The surface covered by the binder belongs to an integral membrane protein from the Terrabacteria group, of which the sequence here may be a single domain. It is mostly helical and rich in aliphatic and aromatic side chains, with polar residues scattered among them. The binder is a 63-residue miniprotein built on two helices. Nothing has been tested at the bench: all structures and all effects on binding are a model's predictions.

Target: MSRGRMEAFSDGVLAIVITIMVLKLNAPKDLTLDAVKEVFPTFLAYILSFIYVGIYWANHHHLINMTDSVSGRLLWKNLHWIFWMSLIPMATEWMGLNPYKSLPALFYGIILFMCAVSYNIVQAEVIKI

Starting binder: DKEELKEKVKEQKKRFAKLMKIAREIVKEYKEETGGDDEEDIIALAPYLFIIVLLLTQIQFLV

Predicted starting complex, target first:
Amino acid sequence: MSRGRMEAFSDGVLAIVITIMVLKLNAPKDLTLDAVKEVFPTFLAYILSFIYVGIYWANHHHLINMTDSVSGRLLWKNLHWIFWMSLIPMATEWMGLNPYKSLPALFYGIILFMCAVSYNIVQAEVIKI
Amino acid sequence: DKEELKEKVKEQKKRFAKLMKIAREIVKEYKEETGGDDEEDIIALAPYLFIIVLLLTQIQFLV
């Protein structure tokens, strides 16, 4: 698989992740302050996750441009990173539906941490090549 | 190029460690101020600080 195809696949998955998160947002049922307050935490969680995914999207572009070839090792490490990124929509929804509850926040933090760990593994493979 | 990436990765790890130290100090100060009576509040606070640390660590690569 070429570098361009791996990047295009990764970009496609990240775009789907963002789309899933947006699709899970609900508009307030009416214009009252109470209706807005019900959906606000999920909206804030979405914004946080969008920024995080966007940072990785930009950083991944630079990282992949440093290599001309895609080994099987790089491909599998990149796929591992995408796995953790793909869990962000579920984690975002759970945290947003349960604001100020520690378990959803901890799970979200673990998912983001594993995204960072897996991305560092991809970085290390690019450095070696 | 790759030497620049190596330096950025080293800086990222240092930044993560520094931010984690600050987060632990914030939790410690909260425990001392409350006398440790608010275990539930501490358990709730720590995940959000961890999330903030992770976000700030990744912003480094945008610059």

At the outset, the binder's first helix lies against target L63, M66, F113, Q123 and I127, and its K2 hydrogen-bonds to the backbone of target V126 and I129. The second helix runs along the target from A105 to F113 and on to Y56 and N59. Each variant is made from, and compared with, the best design so far, called the parent. All changes are to the binder.

## Variant 1: positions 5 and 51

L5K/I51V gives a predicted loss. In the parent, binder L5 rests against target L63, M66 and I127, and binder I51 against target Y108; the variant cannot be placed on the target with confidence. Lysine brings charge to a nonpolar patch and valine shortens the reach toward the aromatic ring, so either could be responsible. The starting design remains the parent.

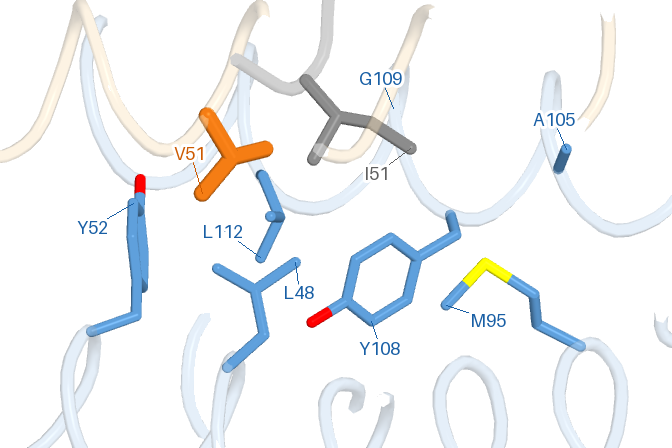
I51V beside target Y52, Y108 and L112, with the old side chain in gray, the new one in orange and target residues in blue. Each close-up shows one of several predicted models, with close polar atoms joined by dashes; some don't hold up in repeat predictions, and the text doesn't count them.

## Variant 2: positions 47 and 59

P47L/I59L leaves predicted binding about the same. Binder L47 keeps the proline's contacts with target A105 and L106 and adds S102, while binder L59 settles against target I55, which the isoleucine only grazed. Binder E40 also forms hydrogen bonds with target S102, and binder I43 moves against it. These added contacts bring no clear benefit, and neither change is kept.

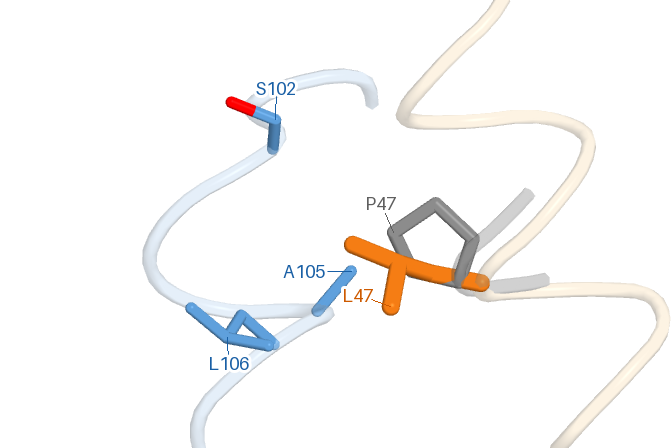
P47L with target S102, A105 and L106.

## Variant 3: positions 1, 2, 6 and 58

With D1Q/K2E/K6E/Q58D, the binder is less likely to bind, by the model, and its position becomes uncertain. Both lysines, which lie against target I127 in the parent, have their charge reversed. Glutamate also cannot donate the hydrogen bonds that K2 offers the target backbone, and aspartate puts a shorter, charged group beside target Y56. The causes cannot be separated, and the set is dropped.

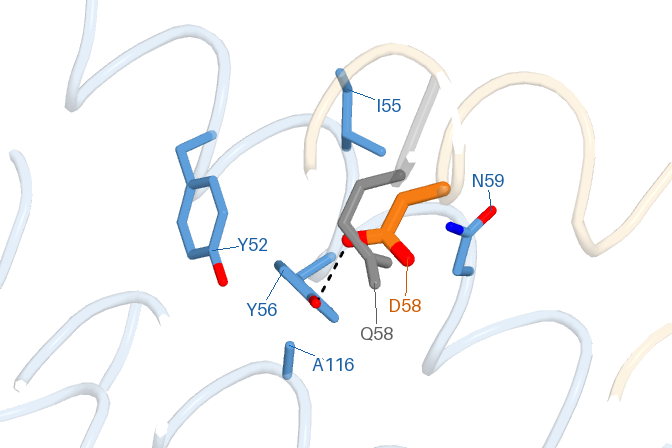
Q58D with target Y52, I55, Y56 and N59.

## Variant 4: position 6

K6H alone produces a predicted loss. Binder K6 lies along target I127, whereas the histidine variant has no reliable placement. The long, flexible carbon chain of lysine probably covers the isoleucine in a way that a shorter, rigid ring cannot, although the loss of positive charge may also matter. K6 stays.

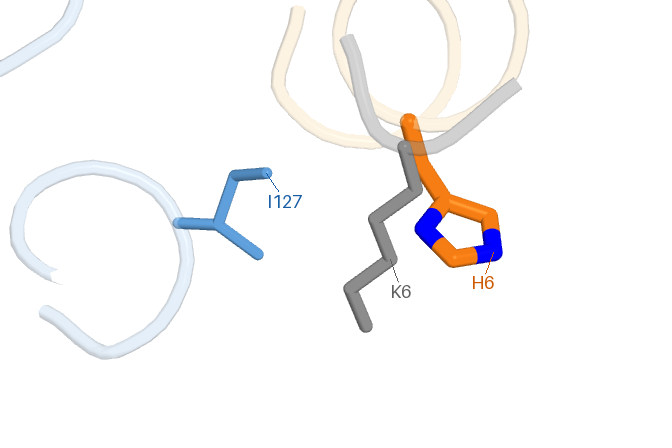
K6H next to target I127.

## Variant 5: positions 5, 6, 16 and 50

For L5F/K6Y/F16L/F50I the model predicts a loss and finds no dependable arrangement of the complex. Aromatic rings replace the binder side chains that meet target I127, while both binder phenylalanines that touch target F113 become aliphatic. Crowding at the first site and poorer coverage at the second are both plausible. The parent is unchanged.

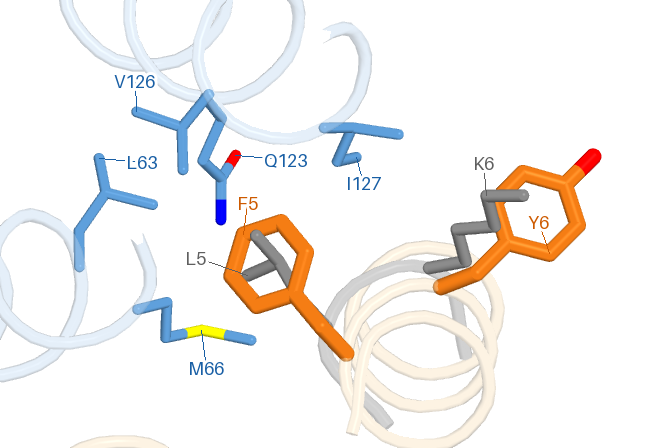
L5F and K6Y with target L63, M66, Q123, V126 and I127.

## Variant 6: positions 2, 47, 54 and 61

K2A/P47V/L54H/F61I makes the design less likely to bind, by the model, with no trustworthy interface to inspect. Alanine removes the amine that bonds to the backbone of target V126 and I129, and histidine brings polarity to where binder L54 meets target L112 and F113. The other changes put β-branched residues opposite target A105 and N59. None can be singled out, and none is carried forward.

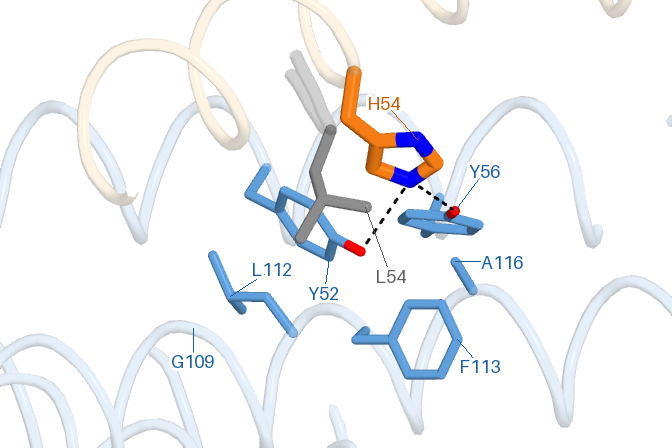
L54H among target Y52, Y56, L112 and F113.

## Variant 7: positions 50, 51, 54 and 55

The outcome of F50M/I51V/L54Y/L55I is a predicted loss. In the parent, binder F50, I51 and L54 form a continuous nonpolar strip over target Y108, G109, L112 and F113, with binder L55 at the margin. The variant, whose placement is uncertain, stays largely hydrophobic, which suggests that this strip depends on shape as well as on avoiding water. It is discarded.

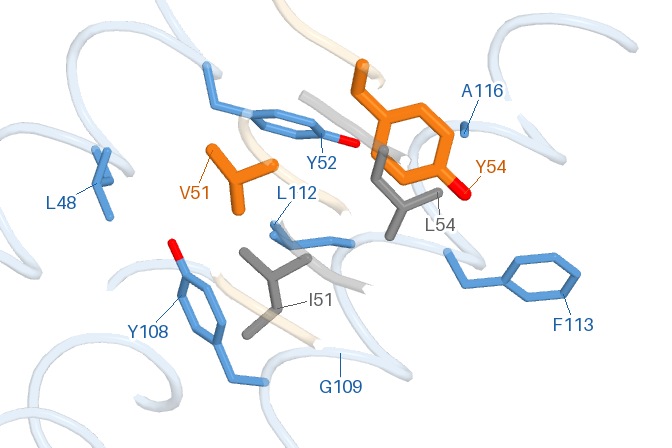
L54Y and I51V with target Y52, Y108, L112 and F113.

## Variant 8: positions 48 and 55

Y48K/L55A is less likely to bind than the parent, by the model, and cannot be positioned reliably. Lysine removes the ring that rests on target A105. Alanine removes most of a leucine that lightly brushes target L48, I51, Y52 and I55, and even such loose coverage may be useful. The share of each is unknown, and both are set aside.

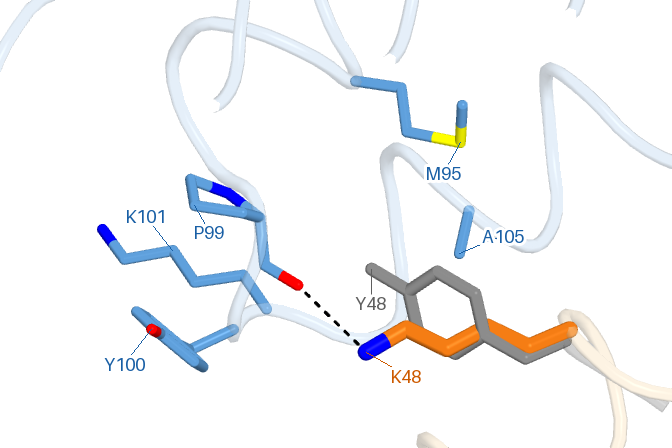
Y48K with target M95, P99, Y100, K101 and A105.

## Variant 9: position 51

I51M brings a predicted loss. The contact of binder I51 with target Y108 gives way to an unresolved complex. Methionine is similarly hydrophobic, but longer, unbranched and more flexible, so the site appears to prefer the particular shape of isoleucine. That reading also fits the losses in both variants containing the shorter valine. I51 is retained.

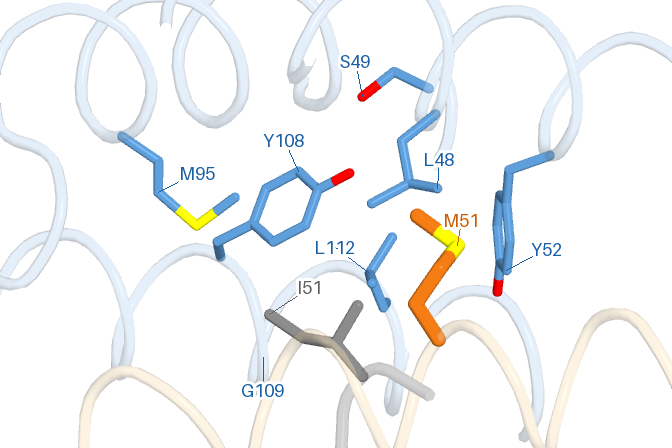
I51M among target L48, Y52, M95, Y108 and L112.

## Variant 10: positions 1, 5, 48 and 58

Combining D1P/L5K/Y48H/Q58L results in a predicted loss, and the model cannot settle where the binder sits. As in variant 1, lysine replaces the leucine facing target L63, M66 and I127, making it a reasonable suspect. However, the binder residues touching target A105 and Y56 change too, so the case is unproven. The starting design is still the parent.

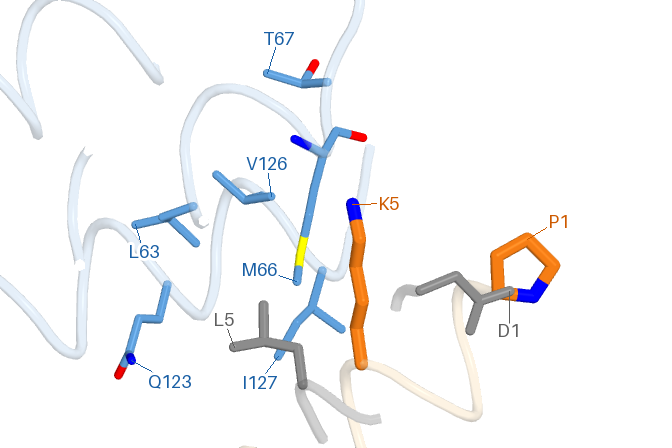
L5K and D1P near target L63, M66 and I127, with the variant laid onto the earlier design's pose.

## Variant 11: positions 1, 33, 48 and 62

D1G/E33A/Y48R/L62I gives a predicted gain. Binder R48 exchanges the tyrosine's contact with target A105 for hydrogen bonds to the backbone of target P99 and K101. A long side chain ending in a guanidinium group suits the exposed carbonyls of a loop, and may reach them better than the lysine or histidine tried earlier.

Binder I62 now sits against target I55, and binder L55 closes onto target L48 and Y52, although binder F61 leaves target N59. Binder G1 still only skims target M66, and A33 makes no lasting contact. The arginine is an attractive explanation but is not isolated. All four changes enter the new parent.

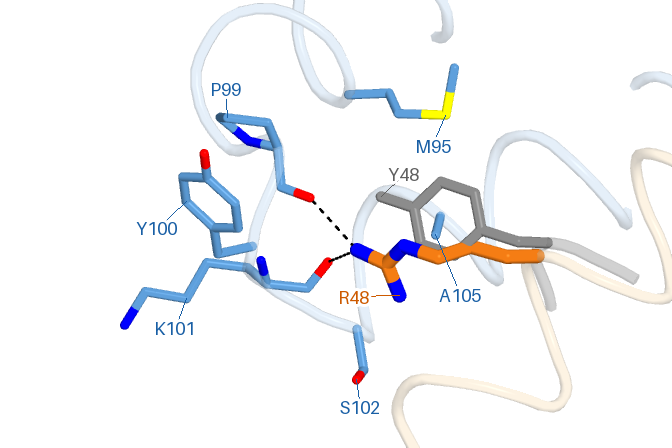
Y48R with target P99, Y100, K101, S102 and A105.

## Variant 12: position 47

P47A yields a large predicted gain. Like the proline, binder A47 touches target A105 and L106. Binder E40 now hydrogen-bonds to the side chain and backbone of target S102, with binder I43 alongside, while binder V9 loses target Q123 and binder R48 loses its bond to target K101.

Alanine restores a backbone NH and favors a helix, which may let this segment seat better. The S102 contacts cannot be the whole explanation, since they also appeared with P47L, without a gain. Small size may therefore matter as well, though leucine and valine were tried on an earlier parent and alongside other changes. This variant becomes the parent.

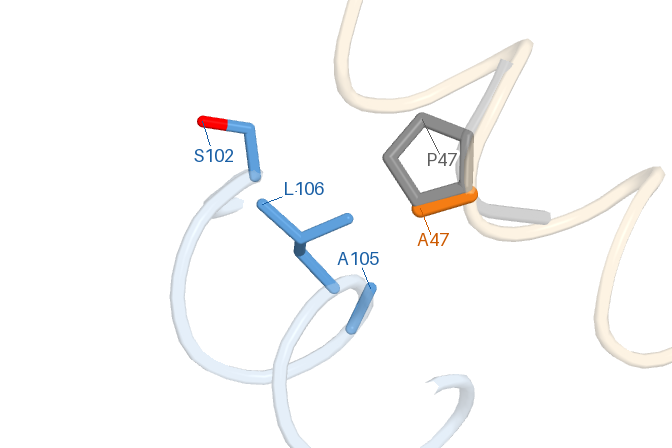
P47A with target S102, A105 and L106.

## Variant 13: positions 40 and 50

E40Y/F50R causes a large predicted loss, leaving no credible placement. Tyrosine removes the carboxylate that bonds to target S102, and arginine introduces charge where binder F50 covers target G109 and F113. Each disturbs a different kind of interaction, and either might suffice. The parent keeps E40 and F50.

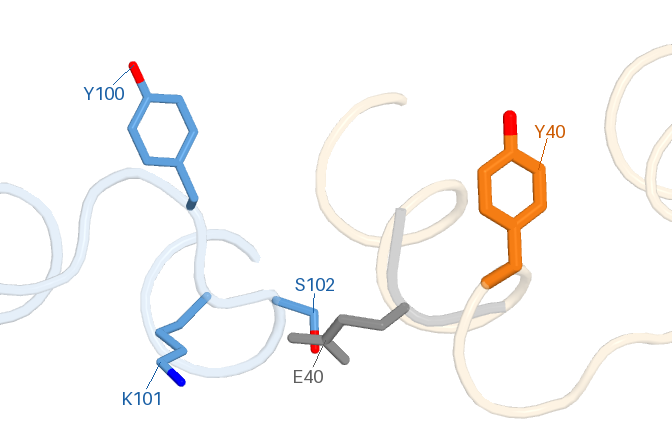
E40Y with target Y100, K101 and S102.

## Variant 14: positions 12 and 40

With Q12Y/E40D, the design is far less likely to bind, by the model. Binder D40 still hydrogen-bonds to the side chain of target S102 but loses the backbone bond and the close fit of glutamate. Binder Y12 only grazes target A116 and N120, much as glutamine grazed N120 and Q123. The contacts point to aspartate being too short, although a cost from the bulky tyrosine cannot be excluded. The pair is dropped.

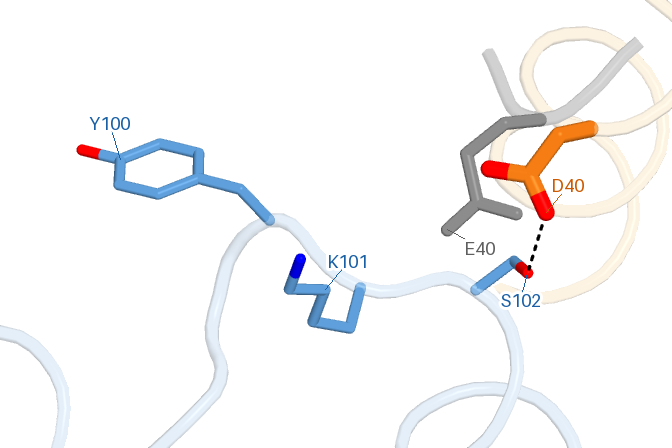
E40D with target Y100, K101 and S102.

## Variant 15: positions 12 and 44

Q12K/A44L is more likely to bind, by the model. Binder K12 turns a glancing contact with target Q123 into a hydrogen bond, and binder V9 returns to that same residue. Binder L44 keeps the alanine's contact with target S102 and extends to Y100. A flexible donor suits the glutamine amide, and a larger nonpolar group can cover more of the loop, so both may contribute. They pass together into the new parent.

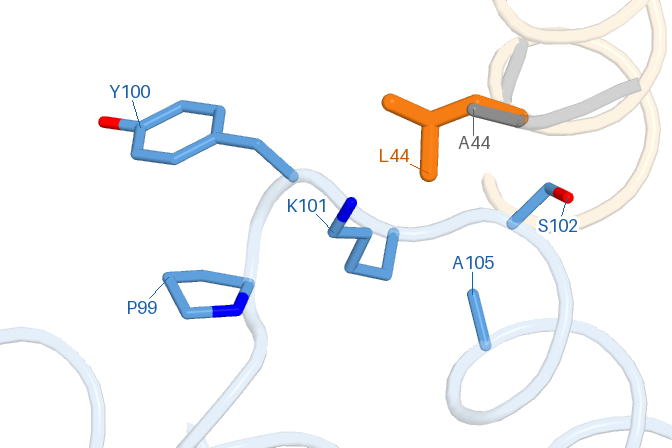
A44L with target P99, Y100, K101 and S102.

## Variant 16: positions 16, 40, 55 and 59

A set of four changes, F16M/E40P/L55I/I59V, gives a predicted loss. Binder P40 cannot make the glutamate's hydrogen bonds and only brushes target S102. Binder I55 keeps target L48 but loses Y52, binder V59 keeps target I55 but loses I51, and binder M16 gives up an already faint contact with target F113. Binder K12 gains a bond to target N120, while binder V9 leaves Q123. The interface thins in several places, which probably accounts for the result, and the parent stands.

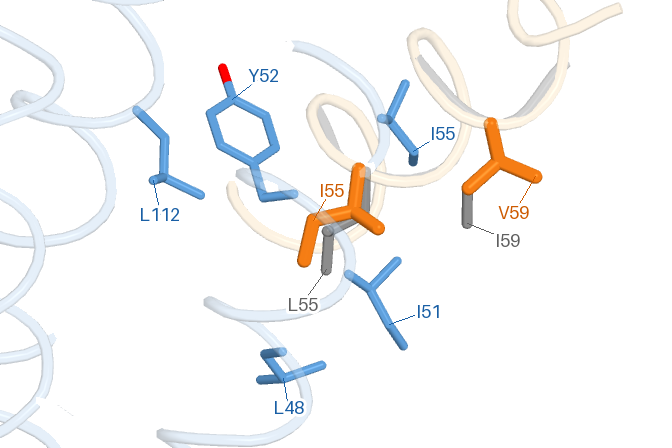
L55I and I59V with target L48, I51, Y52 and I55.

## Variant 17: positions 14 and 28

K14E/K28E makes no appreciable difference to predicted binding. Neither binder position has a lasting contact with the target before or after the change, which suggests that charge reversal is tolerated at these sites away from the interface. The changes are not adopted.

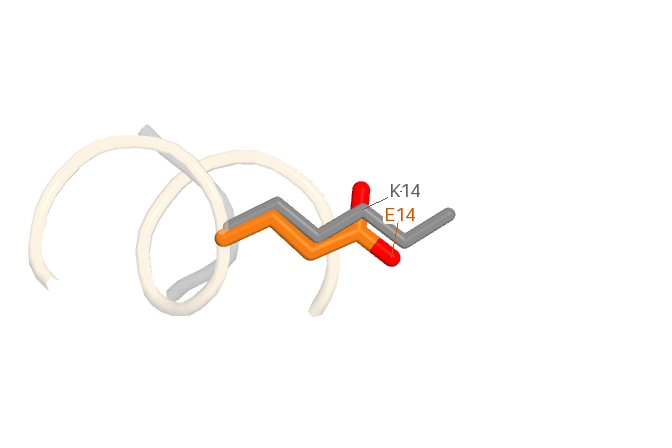
K14E, with no target residue close enough to be drawn.

## The resulting design

The best design overall is variant 15, which carries D1G/Q12K/E33A/A44L/P47A/Y48R/L62I. It shows a large predicted gain over the start, and its interface is modelled with confidence.

Final binder: GKEELKEKVKEKKKRFAKLMKIAREIVKEYKEATGGDDEEDIILLAARLFIIVLLLTQIQFIV

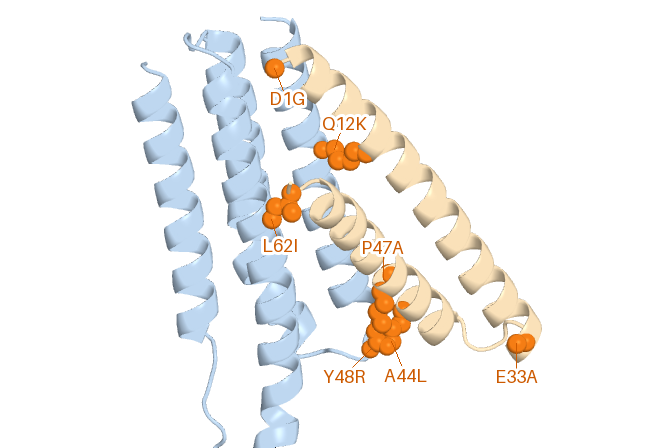
The whole final complex, with the target in pale blue, the binder in pale orange and side chains that differ from the start as orange spheres.

## What this target asks of a binder

The predictions favor a closely fitted hydrophobic center. Binder F50, I51 and L54 cover target Y108, G109, L112 and F113, and binder L55, Q58, I59 and I62 continue over target L48, I51, Y52, I55 and Y56. Beside target A105 and L106, position 47 does best with a small, helix-forming alanine.

Around this center, the model favors long side chains. Binder E40 reaches both the side chain and backbone of target S102, R48 donates to the backbone of target P99, and L44 covers target Y100. On the first helix, binder K2 bonds to the target backbone at V126 and I129, K12 bonds to target Q123, and L5 and K6 lie against target I127.

The clearest evidence comes from single changes, which favor alanine over proline at 47, isoleucine over methionine at 51 and lysine over histidine at 6. The other preferences are inferred from contacts and combined changes. On that weaker footing, the predictions argue against replacing E40, putting charge at 5 or 50, and reshaping the hydrophobic side chains of the second helix's central strip, even with chemically similar residues.